# Side-chain replacements in a minibinder against a Bacteroidales ABM domain-containing protein

The target is an ABM domain-containing protein from Bacteroidales, or possibly one domain of it.

Target sequence: MTRIISSIALLSVLLSCGTGEAKRPGMCAKEPMAPDGIVRLSKIEVYPQYLDEYVKHAAEVGEVSLRTEPGVLTMYAVQEREAPCRITILETYASRAAYDRHIDSEHFRKYKQETLHMIESLELSDQLPLNPANRIDNFMQ

Starting binder sequence: DDWEKEVAKAFKKVVPSGDPKAILKLFKALVEFIMDKFPDEKEQNKAFKKMKKILKDVIEEAKS

Here is the predicted structure of the unmutated complex.
Amino acid sequence: MTRIISSIALLSVLLSCGTGEAKRPGMCAKEPMAPDGIVRLSKIEVYPQYLDEYVKHAAEVGEVSLRTEPGVLTMYAVQEREAPCRITILETYASRAAYDRHIDSEHFRKYKQETLHMIESLELSDQLPLNPANRIDNFMQ
Amino acid sequence: DDWEKEVAKAFKKVVPSGDPKAILKLFKALVEFIMDKFPDEKEQNKAFKKMKKILKDVIEEAKS
Repeated sequence: MTRIISSIALLSVLLSCGTGEAKRPGMCAKEPMAPDGIVRLSKIEVYPQYLDEYVKHAAEVGEVSLRTEPGVLTMYAVQEREAPCRITILETYASRAAYDRHIDSEHFRKYKQETLHMIESLELSDQLPLNPANRIDNFMQ
Repeated sequence: DDWEKEVAKAFKKVVPSGDPKAILKLFKALVEFIMDKFPDEKEQNKAFKKMKKILKDVIEEAKS
């Protein structure tokens, strides 16, 4: 990486911070679903003493992923109404490459580092959509 | 195999202190180490399970 490229990137960040109006980006444009795309259910059991803190981390990583990653199409987390420590996340990635970029991202790595001790168990279950023509519009306000 | 021995060695240095903040700090550092060592999520999750088991065993040994 050249010093000129690093200086230009730093200046761009400073100018963006100077606007002051919206601190979070809007939704980025999304990639189309490719044949090697991934649909997944993540089933998580959270220790009760960490539930409130875990939910904040999960909301943050989901929001950043949806707003900033063109390849993250769905990240929709729910908890069971009568067993709130049991959480399910529907995840859709536009391609294998999109998934690989997601798990290498700073926000994913931060999420793992901060939350792994809060989680009693994790099950990742790849899915086949029953109707591939049915599109999920995952919207962040 | 060698990484498991290093993880166990690290926990054995800290766990006897009984300091939960120090143990958690080491745990989080080891999570980062494992993510760097195992970029594949399936292999990462296997390594995380092994790390959690190592910590449990070290804690149990320290109680005896």

Every structure and outcome discussed here is a computational prediction, not a measurement.

## 1. V31L

Replacing V31 with leucine in helix 2 of the binder gives a large predicted loss against the starting design, our initial baseline. The valine rests against target Q113 and L116, whereas the mutant has no reliable placement on the target. Leucine is just as nonpolar but reaches farther, so space here may be tight.

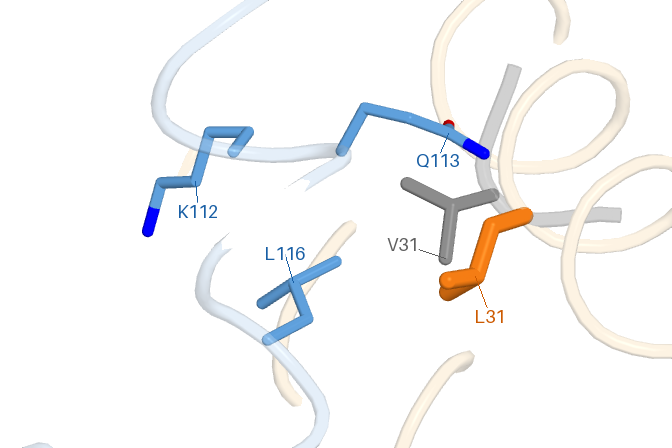
V31L beside target K112, Q113 and L116, with the old side chain gray, the new one orange and target residues blue. Throughout, dashed lines are the polar contacts of just the one model drawn; the text counts only contacts that most of the models share.

## 2. K28H

K28H, also in helix 2, brings a large predicted loss. The lysine forms a salt bridge with target E114 and a backbone hydrogen bond to target Q113. Histidine is shorter and mostly neutral, which may be why no dependable complex emerges.

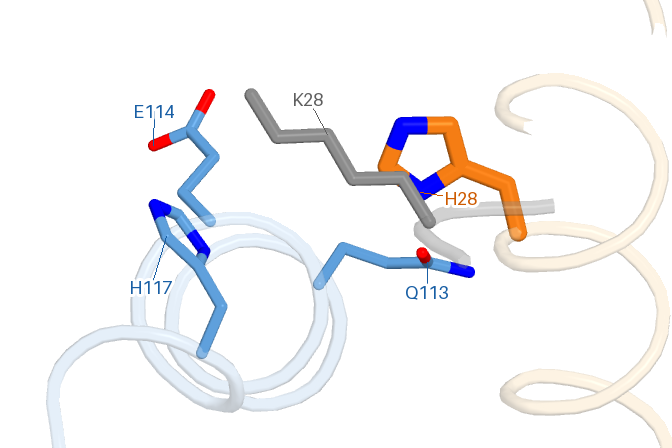
K28H with target Q113, E114 and H117.

## 3. K28S

With K28S, the predicted loss is again large. The binding geometry becomes uncertain, and serine offers neither the reach nor the charge to pair with target E114. The baseline keeps its lysine.

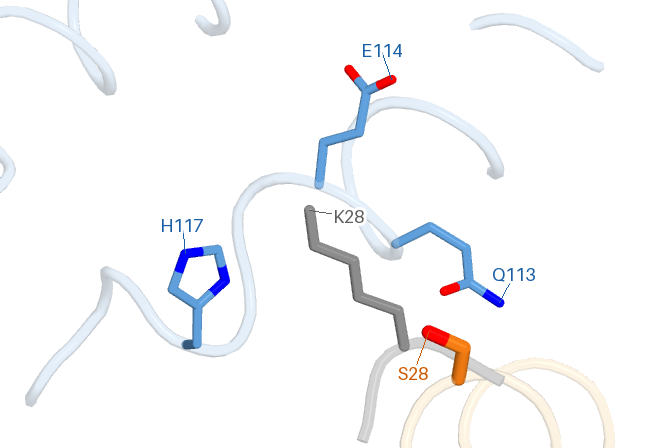
K28S next to target Q113, E114 and H117.

## 4. D36E, E41I, F48V, M51Y

Together, D36E, E41I, F48V and M51Y cause a large predicted loss. In the baseline, binder D36 pairs with target R109. On helix 3, E41 pairs with target R40, F48 leans on target L116, and M51 only grazes that leucine. The mutant cannot be placed reliably, and no single replacement can be blamed.

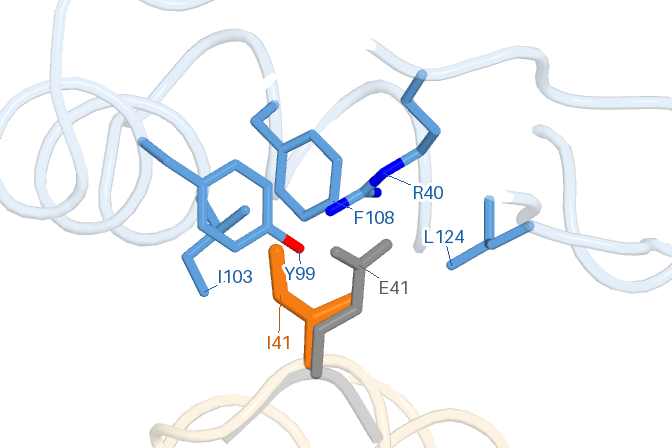
E41I, laid onto the baseline pose, with target R40, Y99, I103, F108 and L124.

## 5. E41Q

E41Q alone comes out as a predicted loss. Glutamine preserves the hydrogen bond to target Y99 and the packing against L124, but gives up the salt bridge to target R40. Since the two side chains have nearly the same shape, the missing charge is the likely cause.

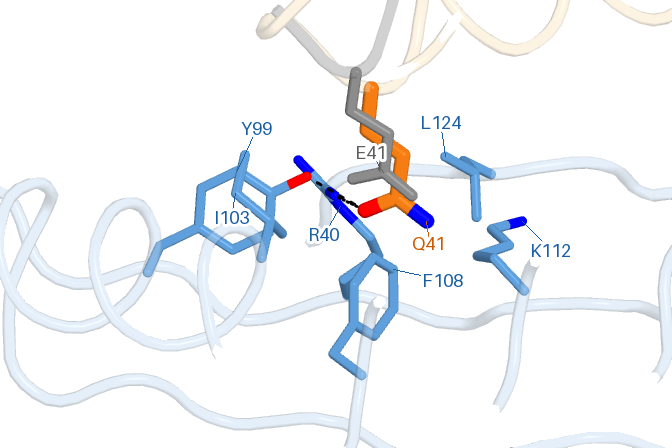
E41Q among target R40, Y99, I103, F108, K112 and L124.

## 6. L24T, V31Y, E32R, P39M

A large predicted loss follows from L24T, V31Y, E32R and P39M. Originally, binder L24 contacts target H117, E32 hydrogen-bonds to target Q113, and loop residue P39 brushes target I103. Tyrosine may crowd the spot that V31 fills, but without a trustworthy bound model or separate mutants, that remains a guess.

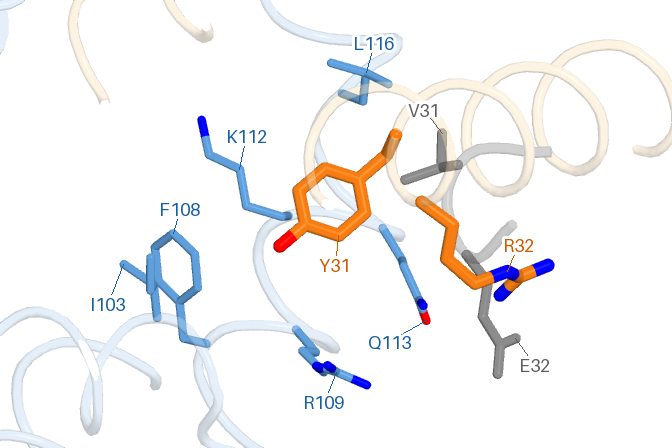
V31Y and E32R near target R109, K112, Q113 and L116.

## 7. L24S, F27Y, K28H, K52Y

The mutant carrying L24S, F27Y, K28H and K52Y suffers a large predicted loss. In the baseline, binder L24 and F27 cover target H117, while K52 hydrogen-bonds to the target backbone at L116 and I119. No convincing arrangement survives. K28H has that effect by itself, so we learn little about the others.

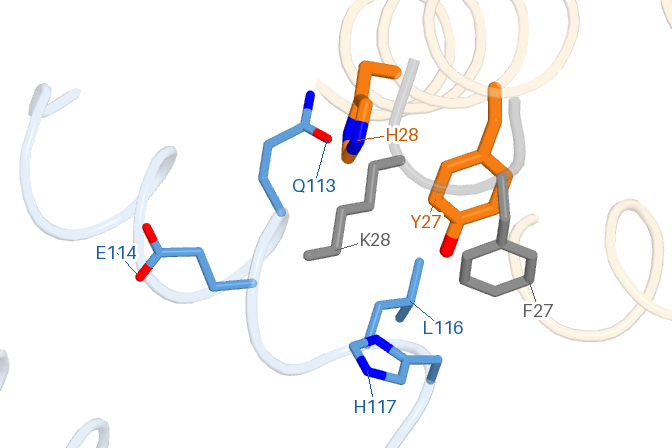
K28H and F27Y with target Q113, E114, L116 and H117.

## 8. E32T

E32T in helix 2 yields a predicted gain and becomes the baseline. Threonine keeps the hydrogen bond to target Q113 with a shorter, neutral side chain. Elsewhere, binder F48 picks up packing against target K112, and binder K28 loses its backbone hydrogen bond to Q113. The helices may settle slightly differently, though the contacts offer no clear explanation for the gain.

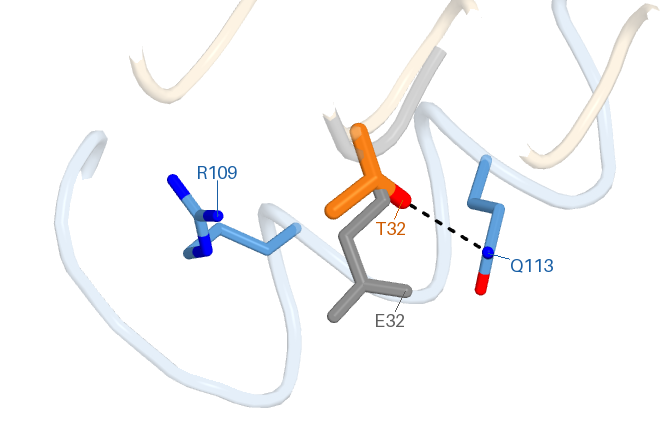
E32T beside target R109 and Q113.

## 9. K28T

On the new baseline, K28T produces a large predicted loss. The lysine lies along target Q113 and still pairs with E114, while the threonine mutant has no well-defined binding mode. Histidine, serine and threonine all faring badly suggests that this position needs a long, positive side chain.

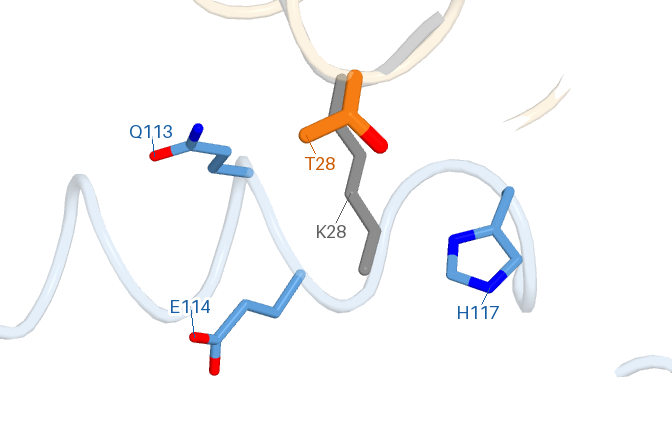
K28T with target Q113, E114 and H117.

## 10. L24Y, F27W, V31L, M35Y

Combining L24Y, F27W, V31L and M35Y leads to a large predicted loss. These positions form the nonpolar face of helix 2, lying against target R109, K112, Q113, L116 and H117. Enlarging them all could explain why the binder no longer docks convincingly, although V31L may be enough.

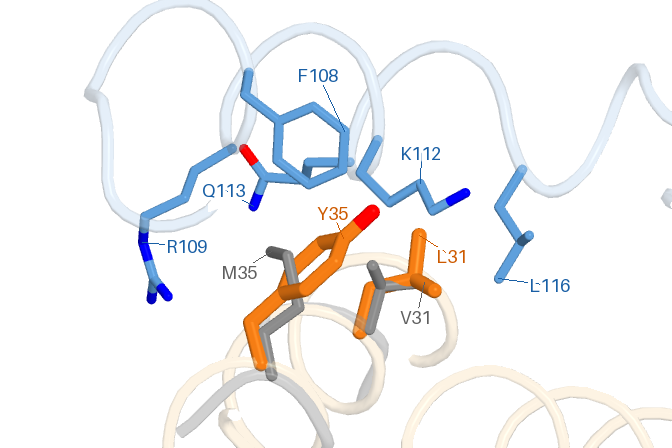
M35Y and V31L, laid onto the baseline pose, with target F108, R109, K112, Q113 and L116.

## 11. E41L

E41L registers a predicted loss. Leucine packs against target Y99, I103, F108 and L124, and binder N45 gains a hydrogen bond to target K112. However, the salt bridge to target R40 and the hydrogen bond to Y99 disappear. The added contacts apparently cannot make up for them, so glutamate stays.

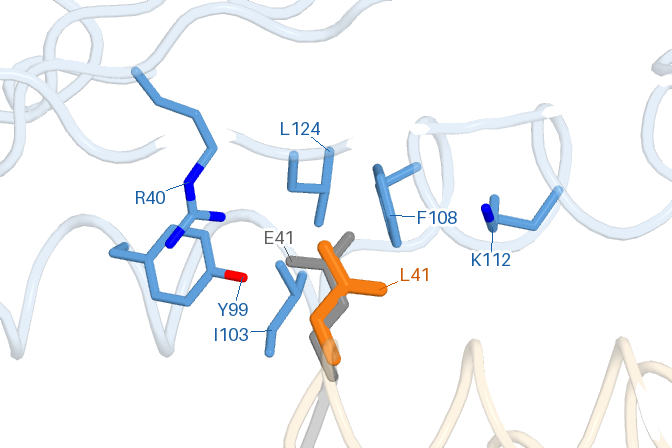
E41L among target R40, Y99, I103, F108, K112 and L124.

## 12. D1S

D1S leaves predicted binding essentially unchanged and is not carried forward. At the binder's N-terminus, neither side chain makes lasting contact with the target.

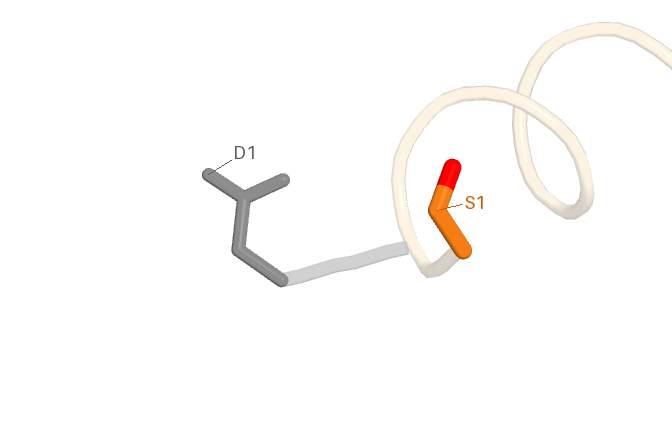
D1S, with the old binder laid onto the new pose and no target residue close enough to draw.

## 13. N45W

N45W in helix 3 delivers a predicted gain and joins the baseline. Asparagine only skims target K112, L122 and L124, whereas tryptophan lies against L116, I119, S121 and L122. Its broad ring probably fills underused space where the target's helix gives way to a strand. Binder E41 and K42 also gain packing on target F108 and L124, respectively. In exchange, binder D40 loses a salt bridge to target R96, and F48 stops packing against target K112.

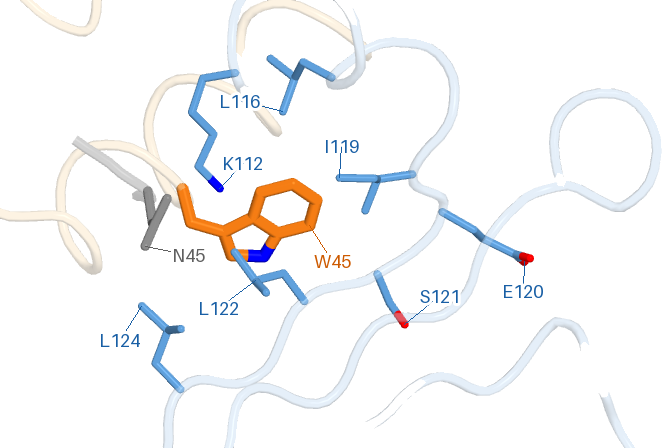
N45W with target K112, L116, I119, S121, L122 and L124.

## 14. A8K, K37L, P39K, K42R

The set A8K, K37L, P39K and K42R gives a predicted gain, and all four are kept. Binder R42 retains the lysine's packing on target L124, adding a hydrogen bond to its backbone and a salt bridge with target D126. Positions 8 and 37 have no steady target contact before or after, and binder K39 sits near the like-charged target R109. Arginine's branched, hydrogen-bonding tip is the most plausible source of the gain, but no mutant isolates it.

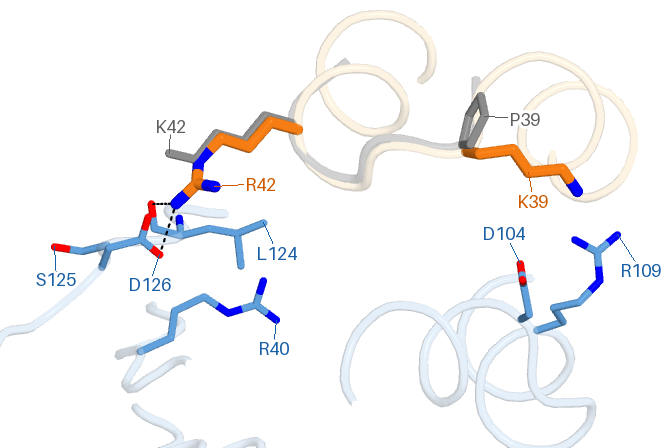
K42R and P39K with target R40, D104, R109, L124, S125 and D126.

## 15. K28R, D40Y, E41L, R42I

For K28R, D40Y, E41L and R42I, the result is a large predicted loss. Binder D40 hardly reaches target R96, but E41 and R42 form salt bridges to target R40 and D126 that nonpolar side chains cannot make. That probably contributes, though the mutant's position is too uncertain to read contacts from.

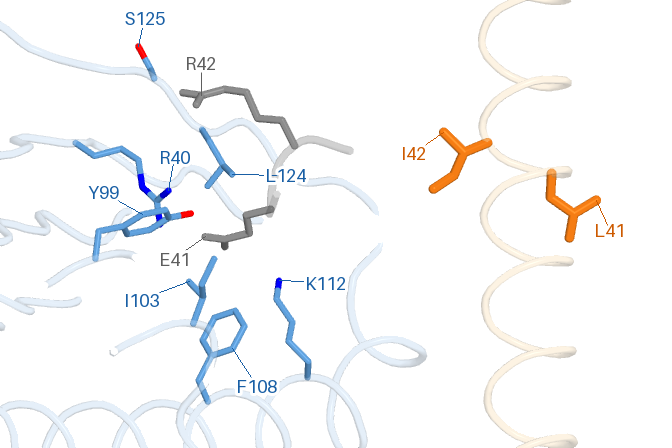
E41L and R42I, laid onto the baseline pose, near target R40, Y99, F108 and L124.

## 16. K28R, V31A, E41D, R42K

K28R, V31A, E41D and R42K add up to a large predicted loss. Binder R28 lacks the salt bridge to target E114, and A31 scarcely reaches target L116. D41 pairs with target K112 instead of R40. K42 keeps its pairing with target D126, but loses the backbone hydrogen bond and sits near the positive target R40. Every charge is conserved, so length and shape seem to matter too, although the individual effects cannot be separated.

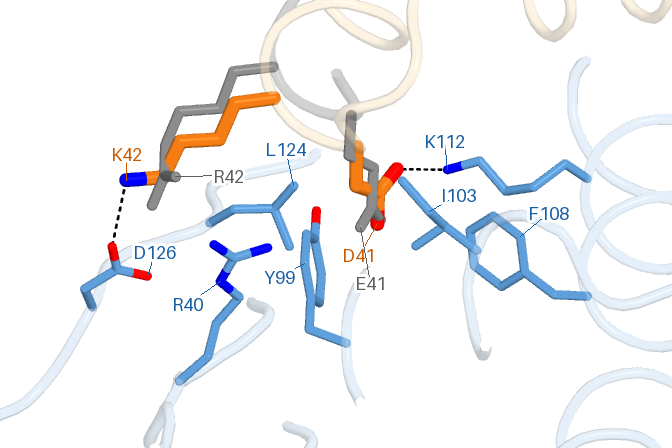
E41D and R42K near target R40, Y99, K112, L124 and D126.

## 17. W45F

W45F results in a large predicted loss. Phenylalanine still meets target S121 and L122 but no longer L116 or I119, and binder V31 loses its packing against target K112. The smaller ring apparently cannot span the patch, so tryptophan stays.

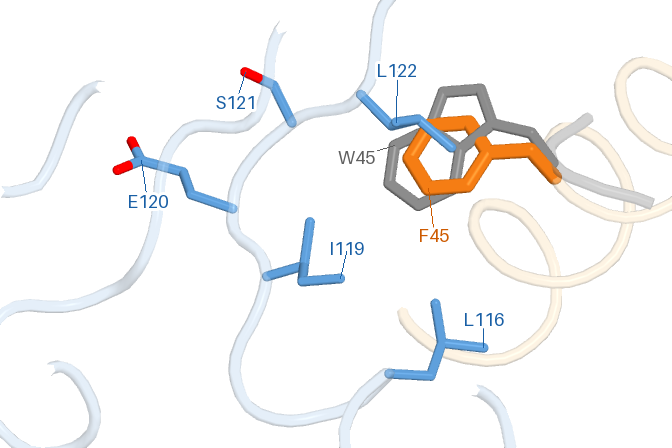
W45F with target L116, I119, E120, S121 and L122.

## What the target wants from a binder

The best design carries A8K, E32T, K37L, P39K, K42R and N45W. It shows a large predicted gain over the start, with a confidently modelled interface.

Final sequence: DDWEKEVKKAFKKVVPSGDPKAILKLFKALVTFIMDLFKDEREQWKAFKKMKKILKDVIEEAKS

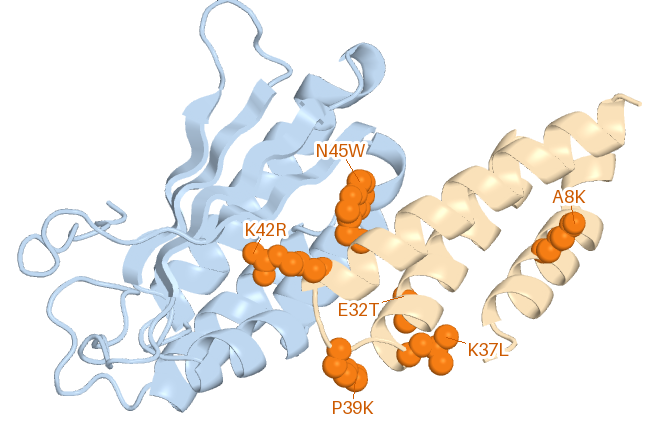
The whole final complex, with the target pale blue, the binder pale orange and side chains that differ from the start as orange spheres.

On binder helix 2, the predictions favor a nonpolar face of L24, F27, V31 and M35 against the target's helical stretch from R109 to H117, with valine preferred over leucine at 31. Polar contacts border it: K28 pairs with target E114, T32 hydrogen-bonds to target Q113, and D36 pairs with target R109.

On helix 3, they favor glutamate at 41 for target R40 and Y99, tryptophan at 45 to span target L116 to L122, and probably arginine at 42 for target L124 and D126. Binder F48 and K52 complete the contact around target L116. Positions 24, 27, 35, 36, 42, 48 and 52 change only in combinations, so their individual needs are less certain.

The predictions argue against short neutral residues at 28, extra bulk at 31, removing the charge at 41 and shrinking the ring at 45. Even charge-preserving replacements deserve caution, because a side chain must also have the right geometry to reach its partner.